# A nanobody against cytidine deaminase

The target is cytidine deaminase: MTGPVADWDALRAAARAALAHSYSPYSNFPVGAAALVEDGRVVSGANVENASYGVTLCAECTLVGQLQMTGGGRLVAFACVDAVGNVLMPCGRCRQLLYEFGGPDLLVDSPRGVVPMTEVLPDAFGPHDLTDPARKNPGEAPQ

The starting nanobody, numbered sequentially along its chain like the target: DVQLQASGGGSVQAGGSLRLSCVASQNNIFSSSSGWYRQVPGSQRERVALIANKFIIYAGSVEGRFTISRDNAKNSIYLQMNNLKPEDSAVYYCRAINGKEYWGQGTQVTVSS

The two are predicted to dock like this:
């Protein structure tokens, strides 16, 4: 068990505050998310639905948008909640998205406690796979 | 120019304890984000412990055994390492992010069985 620190409650509270920014008129299922950046910033996001559900932006999508617009950096802790404040797991697409910006050491709040990203998305394809010489054709120049 | 000086490493038997220290040459360097990382030769550095904003974060492998602390009056951070295991052997680096990123030079920790 990764030991919770008192500040996980603060991160969950930031995620709950983000619920107010949800656009969820079709499902009536608002989702709020918050994350700690390794430089100490807290970034947040909320879901933005579309009538065509396939183009809906998850809370994680808008969170990563805020991350990049406010200076970028690496995520170190992440929490996501529903309308009543219960912890939610990211959907599969968003697990890959979080892996990109947090890597294997990202701590993810879950209904069963805080877990590392490697438990949430094991064996993830990531930036390392694109630069690994063992996965390139022989003679291909590195980028 | 800001310098971080890490110290307190050494050799201990498994089950032993060490306390690492890191002193910054200027005030307020550790006020935003500060932490300890470790590296075994041939591997990438991994985050061991971090104080960022109001959060304290530990790697799962050290949770309950290591404690990070900060003393703003002494411009220092510390890592208390208890119940050390051979897999804790590494060079330990302190890091600060406060507008810029700063790294210490490292201190070796060796845990023998």
């Amino acid at each position: 068990m990764t030991g919770p620190v008192a500040d996980w409650d603060a991160l969950r509270a930031a995620a709950r505050a983000a619920l107010a920014h949800s656009y969820s008129p079709y499902s009536n299922f608002p989702v709020g998310a918050a994350a700690l950046v390794e430089d100490g910033r807290v970034v947040s996001g909320a879901n933005v639905e579309n009538a065509s559900y396939g183009v809906t932006l998850c809370a994680e999508c808008t969170l990563v948008g805020q991350l990049q617009m406010t200076g970028g950096g690496r995520l170190v802790a992440f929490a996501c909640v529903d309308a009543v404040g219960n912890v939610l797991m990211p959907c599969g697409r968003c697990r890959q998205l979080l892996y990109e910006f947090g890597g294997p050491d990202l701590l993810v709040d879950s209904p069963r406690g805080v877990v590392p990203m490697t438990e949430v998305l094991p064996d993830a394809f990531g930036p390392h796979d694109l630069t690994d010489p063992a996965r390139k054709n022989p003679g291909e120049a590195p980028q | 120019d800001v310098q971080l000086q890490a110290s307190g490493g050494g050799s201990v038997q498994a089950g032993g304890s060490l306390r690492l220290s890191c002193v910054a040459s200027q005030n307020n360097i550790f006020s935003s984000s500060s932490g300890w990382y470790r590296q075994v030769p041939g591997s990438q550095r991994e985050r061991v412990a971090l104080i960022a904003n109001k959060f304290i974060i530990y790697a799962g492998s050290v949770e309950g055994r290591f404690t990070i602390s900060r003393d703003n009056a002494k411009n220092s951070i510390y890592l208390q390492m208890n119940n050390l295991k051979p897999e804790d052997s590494a060079v330990y680096y302190c890091r600060a992010i406060n507008g810029k990123e700063y790294w210490g030079q490292g201190t070796q920790v060796t845990v023998s069985s």

All structures here are predictions, and every gain or loss in binding is computed rather than measured.

## CDR2 and its neighbouring loops

Relative to the starting design, which serves as the first reference, Phe55Ala + Ile57Tyr seems to strongly disfavor complex formation in the model. In the reference, CDR2 rests Phe55 against the target's Asp7 and Leu36, and Ile57 against its Leu107. The candidate cannot be placed reliably. Removing one ring may leave a hollow, while adding another may crowd the surface nearby.

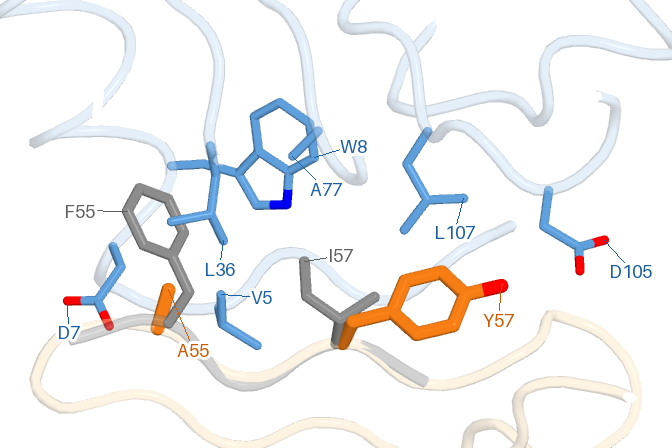
Phe55Ala + Ile57Tyr overlaid on the reference pose near target Asp7, Leu36 and Leu107, with old side chains gray, new ones orange and target residues blue. Only one of the repeated predictions is pictured each time, with dashes for its possible hydrogen bonds; the discussion ignores those that don't recur across predictions.

For Ser33Asp + Phe55Gly + Arg95Tyr, predicted affinity is severely compromised. The reference grips target Glu38 through a hydrogen bond from Ser33 to its backbone and a salt bridge from Arg95. No dependable complex emerges for the candidate, which loses Phe55's ring, removes a positive charge and adds a negative one beside an acidic loop. Any of these could be costly.

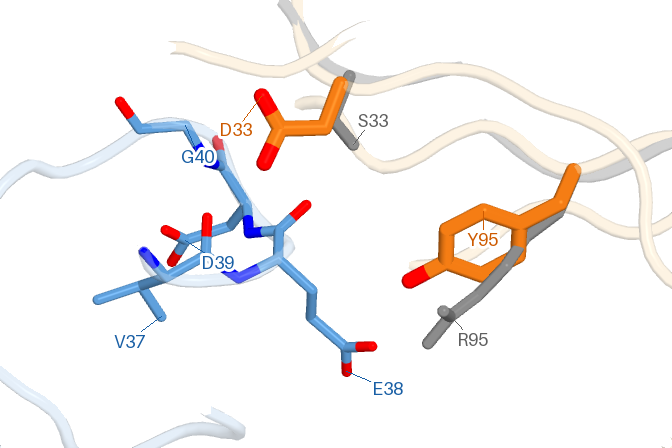
Ser33Asp and Arg95Tyr overlaid on the reference pose beside target Glu38 and Asp39.

In this model, Ile57Val + Ile97Leu appears to leave the binder better at binding the target. Val57 still meets target Leu107, and Leu97 in CDR3 still lies against Glu38 and Asp39. Framework Arg47 gains contact with target Asp105, while Ser33 loses its packing against Asp39. The contacts offer no clear explanation, though a finer aliphatic fit is plausible. This candidate becomes the reference.

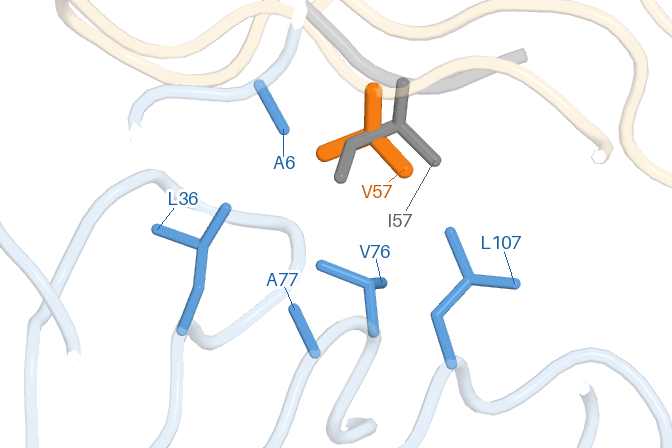
Ile57Val near target Leu36, Val76 and Leu107.

## The target's acidic loop and N-terminal segment

After Ser32Leu + Arg95Ser + Leu97Phe, the binder is predicted to hold the target much more loosely than the reference does. Leu32 only grazes target Asp39, as serine did, and Phe97 keeps leucine's partners. Ser95, however, is short and uncharged, and the salt bridge from this position to target Glu38 disappears. That loss is the likeliest cause, even though framework Tyr37 and Arg47 pick up polar contacts with Glu38.

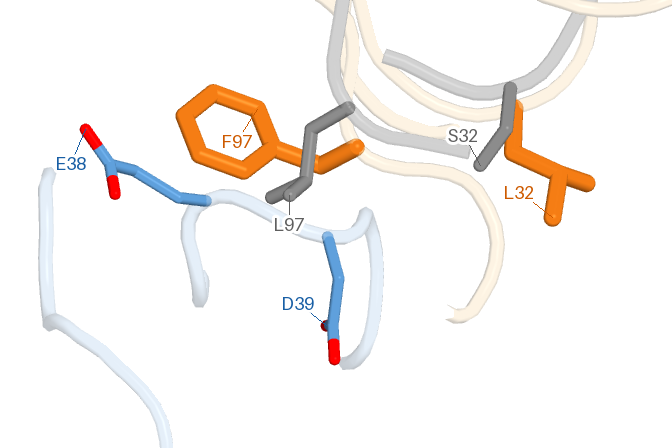
Leu97Phe and Ser32Leu beside target Glu38 and Asp39.

Ala52Ile + Tyr58Val + Leu97Tyr seems to weigh heavily against the modelled complex. In the reference, Ala52 skims the target from Leu36 to Gly40, Tyr58 leans on target Pro4, and Leu97 lies along the acidic loop. The candidate's placement is uncertain. A branched isoleucine may fit poorly so close to the target, but the other edits could matter as much.

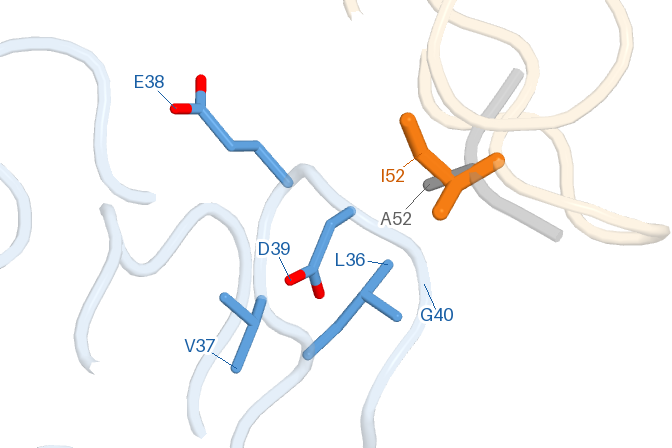
Ala52Ile overlaid on the reference pose, facing target Leu36 through Gly40.

With Ser34Ala + Ile56Tyr + Arg95Lys, predicted affinity is improved. Lys95 preserves the salt bridge to target Glu38, and framework Tyr37 adds a hydrogen bond to that residue. Ile56 had touched target Pro4 and paired its backbone with Ala6; Tyr56 instead touches Thr2 and bonds through its backbone to Asp7. Position 34 makes no lasting contact either way. The gain cannot be assigned to one edit, and all three pass into the new reference.

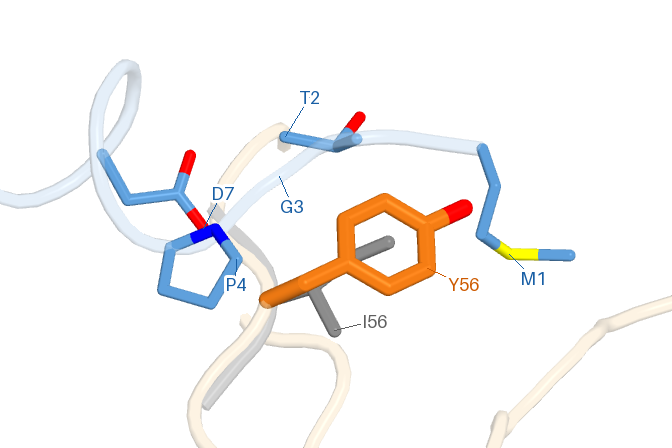
Ile56Tyr beside target Thr2, Pro4 and Asp7.

Ala52Asn + Tyr56Ile + Lys100Gln appears to make the modelled binder better at engaging the target. Where alanine made only glancing contact, the amide of Asn52 hydrogen-bonds to the backbone of target Glu38 and sits against Asp39. The restored Ile56 covers target Thr2 and Gly3 and pairs its backbone with Pro4 and Ala6. Position 100 remains without a stable partner.

The pose also shifts. Lys54 and Phe55 reach target Gly40, and Phe55 trades Asp7 for Ala6, while Tyr37 loses its bond to Glu38 and Leu50 leaves target Val76. A better seating of CDR2 as a whole may explain the gain. This candidate is the new reference.

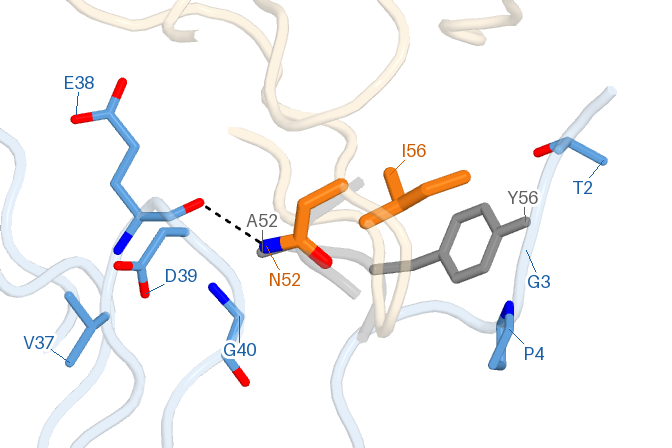
Tyr56Ile and Ala52Asn near target Thr2 through Pro4 and Val37 through Gly40.

## The side chains facing Glu38

Once Ser33Lys + Tyr58Ile is introduced, the binder is expected to hold on far more loosely. The reference's Ser33 bonds to the backbone of target Glu38, while Tyr58 now just brushes target Val5 and Leu107. The model finds no trustworthy arrangement for the candidate. Lysine's charge looks suited to an acidic loop, but its long chain may be a poor substitute for a short hydrogen-bond donor.

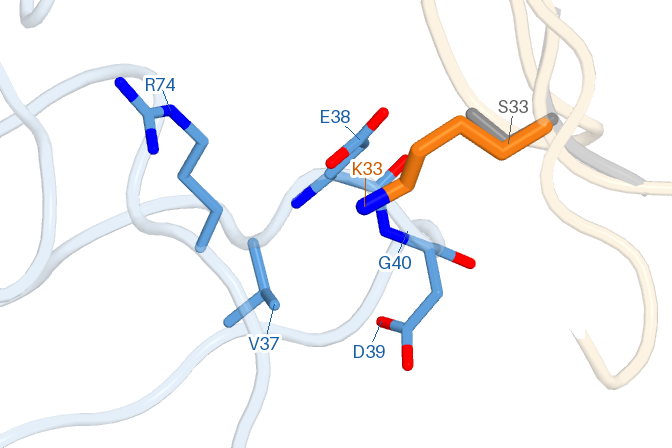
Ser33Lys overlaid on the reference pose near target Glu38, Asp39 and Arg74.

Relative to the reference, Asn52Ser + Val57Lys + Lys95Tyr is predicted to strongly disfavor complex formation. The edits shorten the side chain bonded to target Glu38's backbone, put a charge where valine met target Leu107, and remove the lysine of the salt bridge. With the binding mode unresolved, their costs cannot be separated.

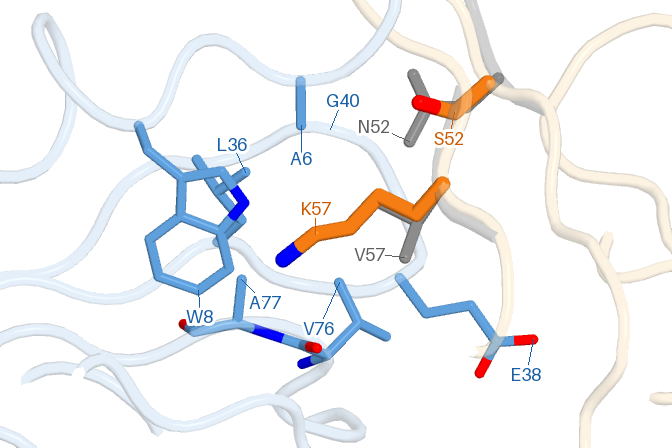
Asn52Ser and Val57Lys overlaid on the reference pose near target Leu36, Glu38 and Val76.

For Asn52Ala + Lys95Arg, computed affinity falls sharply. Arg95 retains the salt bridge, but Ala52 merely touches target Glu38 and cannot make asparagine's hydrogen bond. Lys54 and Phe55 lose target Gly40, and Phe55 also loses Ala6, while Leu50 and Tyr58 regain their earlier contacts with target Val76 and Pro4. This partial return to the older arrangement suggests that Asn52 helps seat CDR2, although the edit at 95 may contribute.

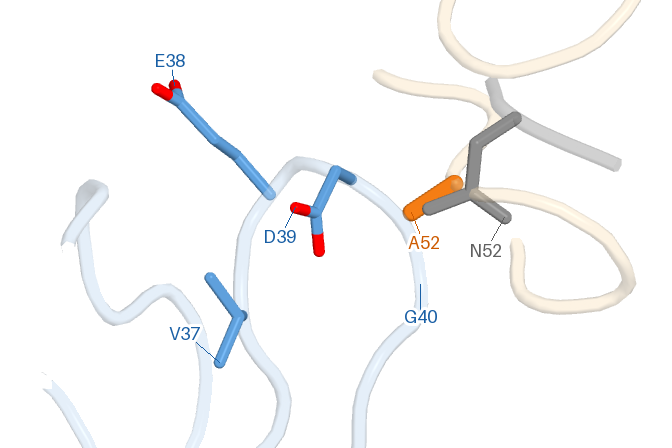
Asn52Ala beside target Val37 through Gly40.

## The hydrophobic patch under CDR2

In this model, Lys54His + Phe55Ile leaves the binder much worse at binding. The reference's Lys54 touches target Gly40, and Phe55 spans target Ala6, Leu36, Gly40 and Val76. The candidate has no well-defined docking. Isoleucine is hydrophobic too, but may not cover the area that a flat ring does.

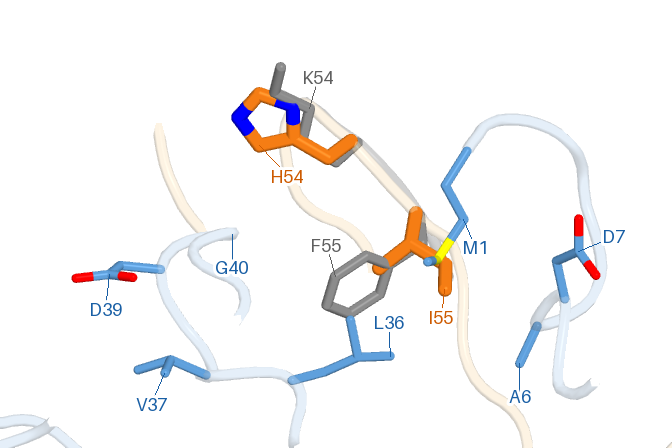
Phe55Ile and Lys54His near target Ala6, Leu36 and Gly40.

After Phe55Val + Val57Tyr + Lys95Arg, the predicted hold on the target is far weaker. Arginine can bridge to target Glu38, as earlier designs show, so suspicion falls on the smaller side chain over target Leu36 and the larger one facing Leu107. This remains an inference, since the complex is not modelled with any certainty.

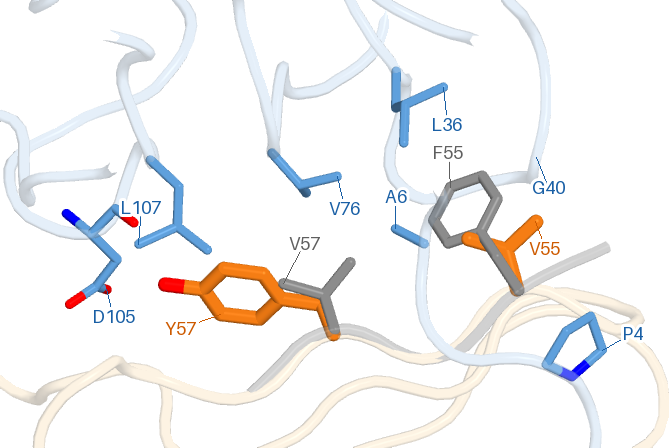
Phe55Val and Val57Tyr overlaid on the reference pose near target Leu36, Val76 and Leu107.

Ile51Thr + Asn52Arg + Val57Met seems to work strongly against the predicted complex. Ile51 has only slight contact with target Met1 and Thr2, whereas Asn52 and Val57 sit directly against the acidic loop and Leu107, respectively. No reliable pose results. Arginine and methionine may simply be too long for these sites.

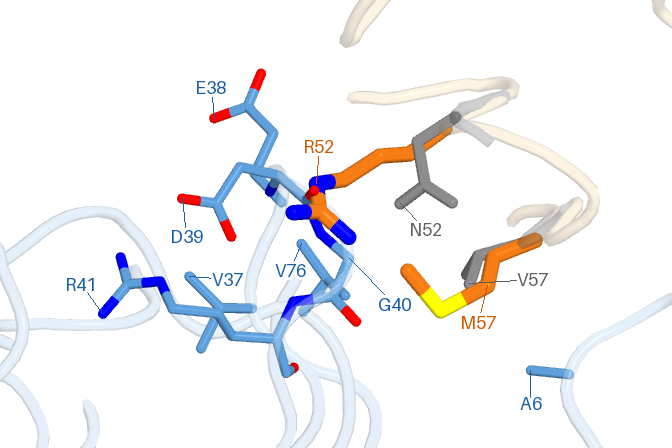
Asn52Arg and Val57Met overlaid on the reference pose near target Glu38, Asp39 and Val76.

For Leu50Tyr + Tyr58Ile + Leu97Asn, expected affinity is greatly reduced. Both leucines lie against target Glu38 in the reference, and Tyr58 sits at the edge of the interface. The candidate's position is ill-defined. A bulkier ring at 50 and a polar amide at 97 may disturb the nonpolar packing around the glutamate.

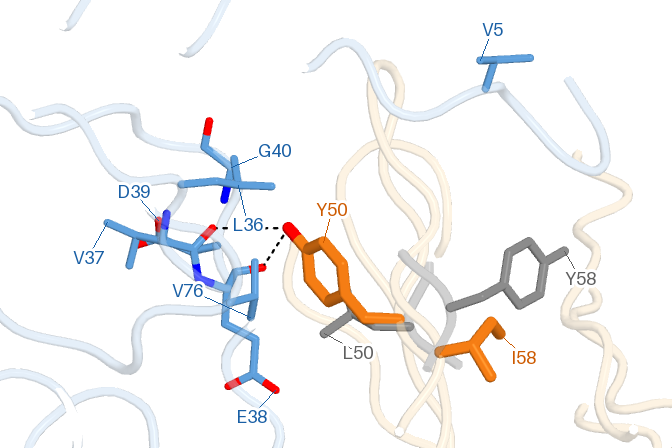
Leu50Tyr and Tyr58Ile near target Val5, Glu38 and Val76.

Phe55Glu + Tyr58Trp appears to leave the modelled binder far worse at binding. Glutamate brings a charge to the site where Phe55 covered target Leu36 and Val76, and tryptophan enlarges a ring that only brushed the target. The model settles on no convincing complex. Burying a carboxylate in a nonpolar patch is a plausible cause.

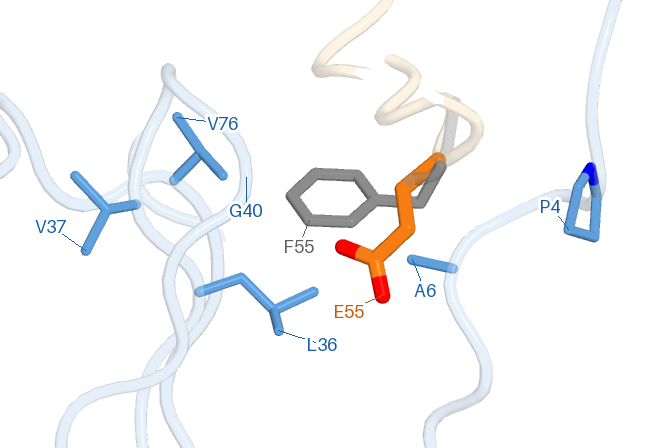
Phe55Glu overlaid on the reference pose near target Ala6, Leu36, Gly40 and Val76.

After Phe55Leu + Tyr58Leu, the binder is predicted to grip much more loosely than the reference. Leu55 keeps target Ala6 and Leu36 and adds Asp7, but misses Gly40 and Val76. Leu58 has no persistent contact. Lys54 gains target Leu36 and Leu97 gains Asp39, yet Ile56 leaves target Thr2 and Gly3, and framework Arg70 loses its backbone bond to Met1. The aromatic rings may therefore also help position the binder against the target's N-terminus.

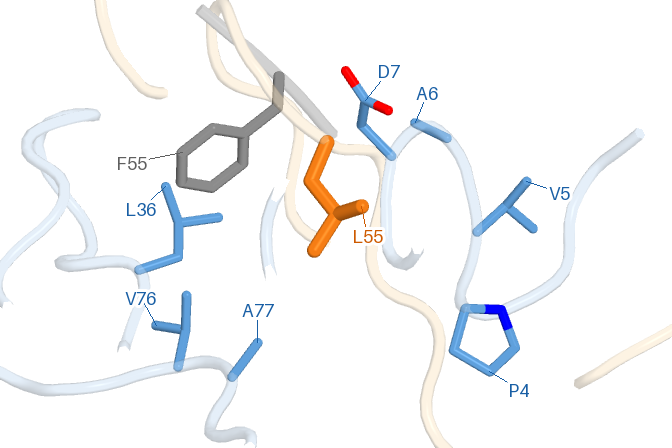
Phe55Leu near target Ala6, Asp7, Leu36 and Val76.

## The whole interface

The best design overall carries Ser34Ala + Ala52Asn + Ile57Val + Arg95Lys + Ile97Leu + Lys100Gln. It is predicted to bind far better than the starting design, with a confidently modelled interface.

Its sequence is: DVQLQASGGGSVQAGGSLRLSCVASQNNIFSSSAGWYRQVPGSQRERVALINNKFIVYAGSVEGRFTISRDNAKNSIYLQMNNLKPEDSAVYYCKALNGQEYWGQGTQVTVSS

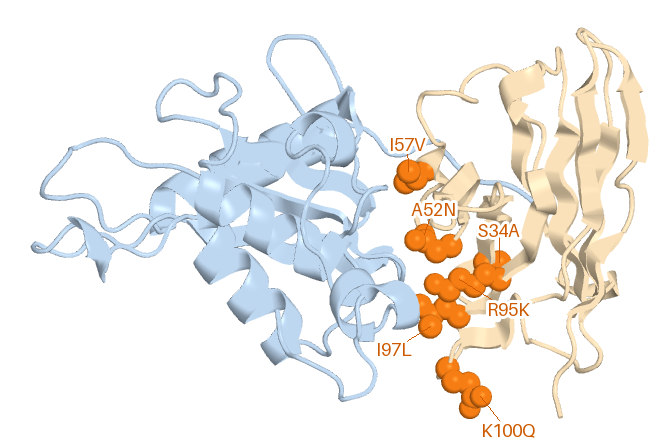
The final complex, with the target pale blue, the binder pale orange and side chains that differ from the start as orange spheres.

Because the edits come in groups, preferences at single positions are inferred. Around target Glu38, the predictions favor a positive side chain at binder position 95, compact hydrogen-bond donors at Ser33 and Asn52, and leucines at 50 and 97. Over target Ala6, Leu36, Gly40 and Val76 they favor Phe55, with a small branched residue at 57 against Leu107. The target's N-terminal segment offers backbone pairing to Ile56 and Arg70. Framework Arg47 bonds to the backbone of target Val76 and Asp105, despite the like charge of nearby target Arg74.

The predictions argue against removing the charge at 95, putting long or bulky side chains at 52 or 57, and replacing Phe55. They also favor keeping Tyr58: its contact is light, yet every candidate that changes it fares far worse.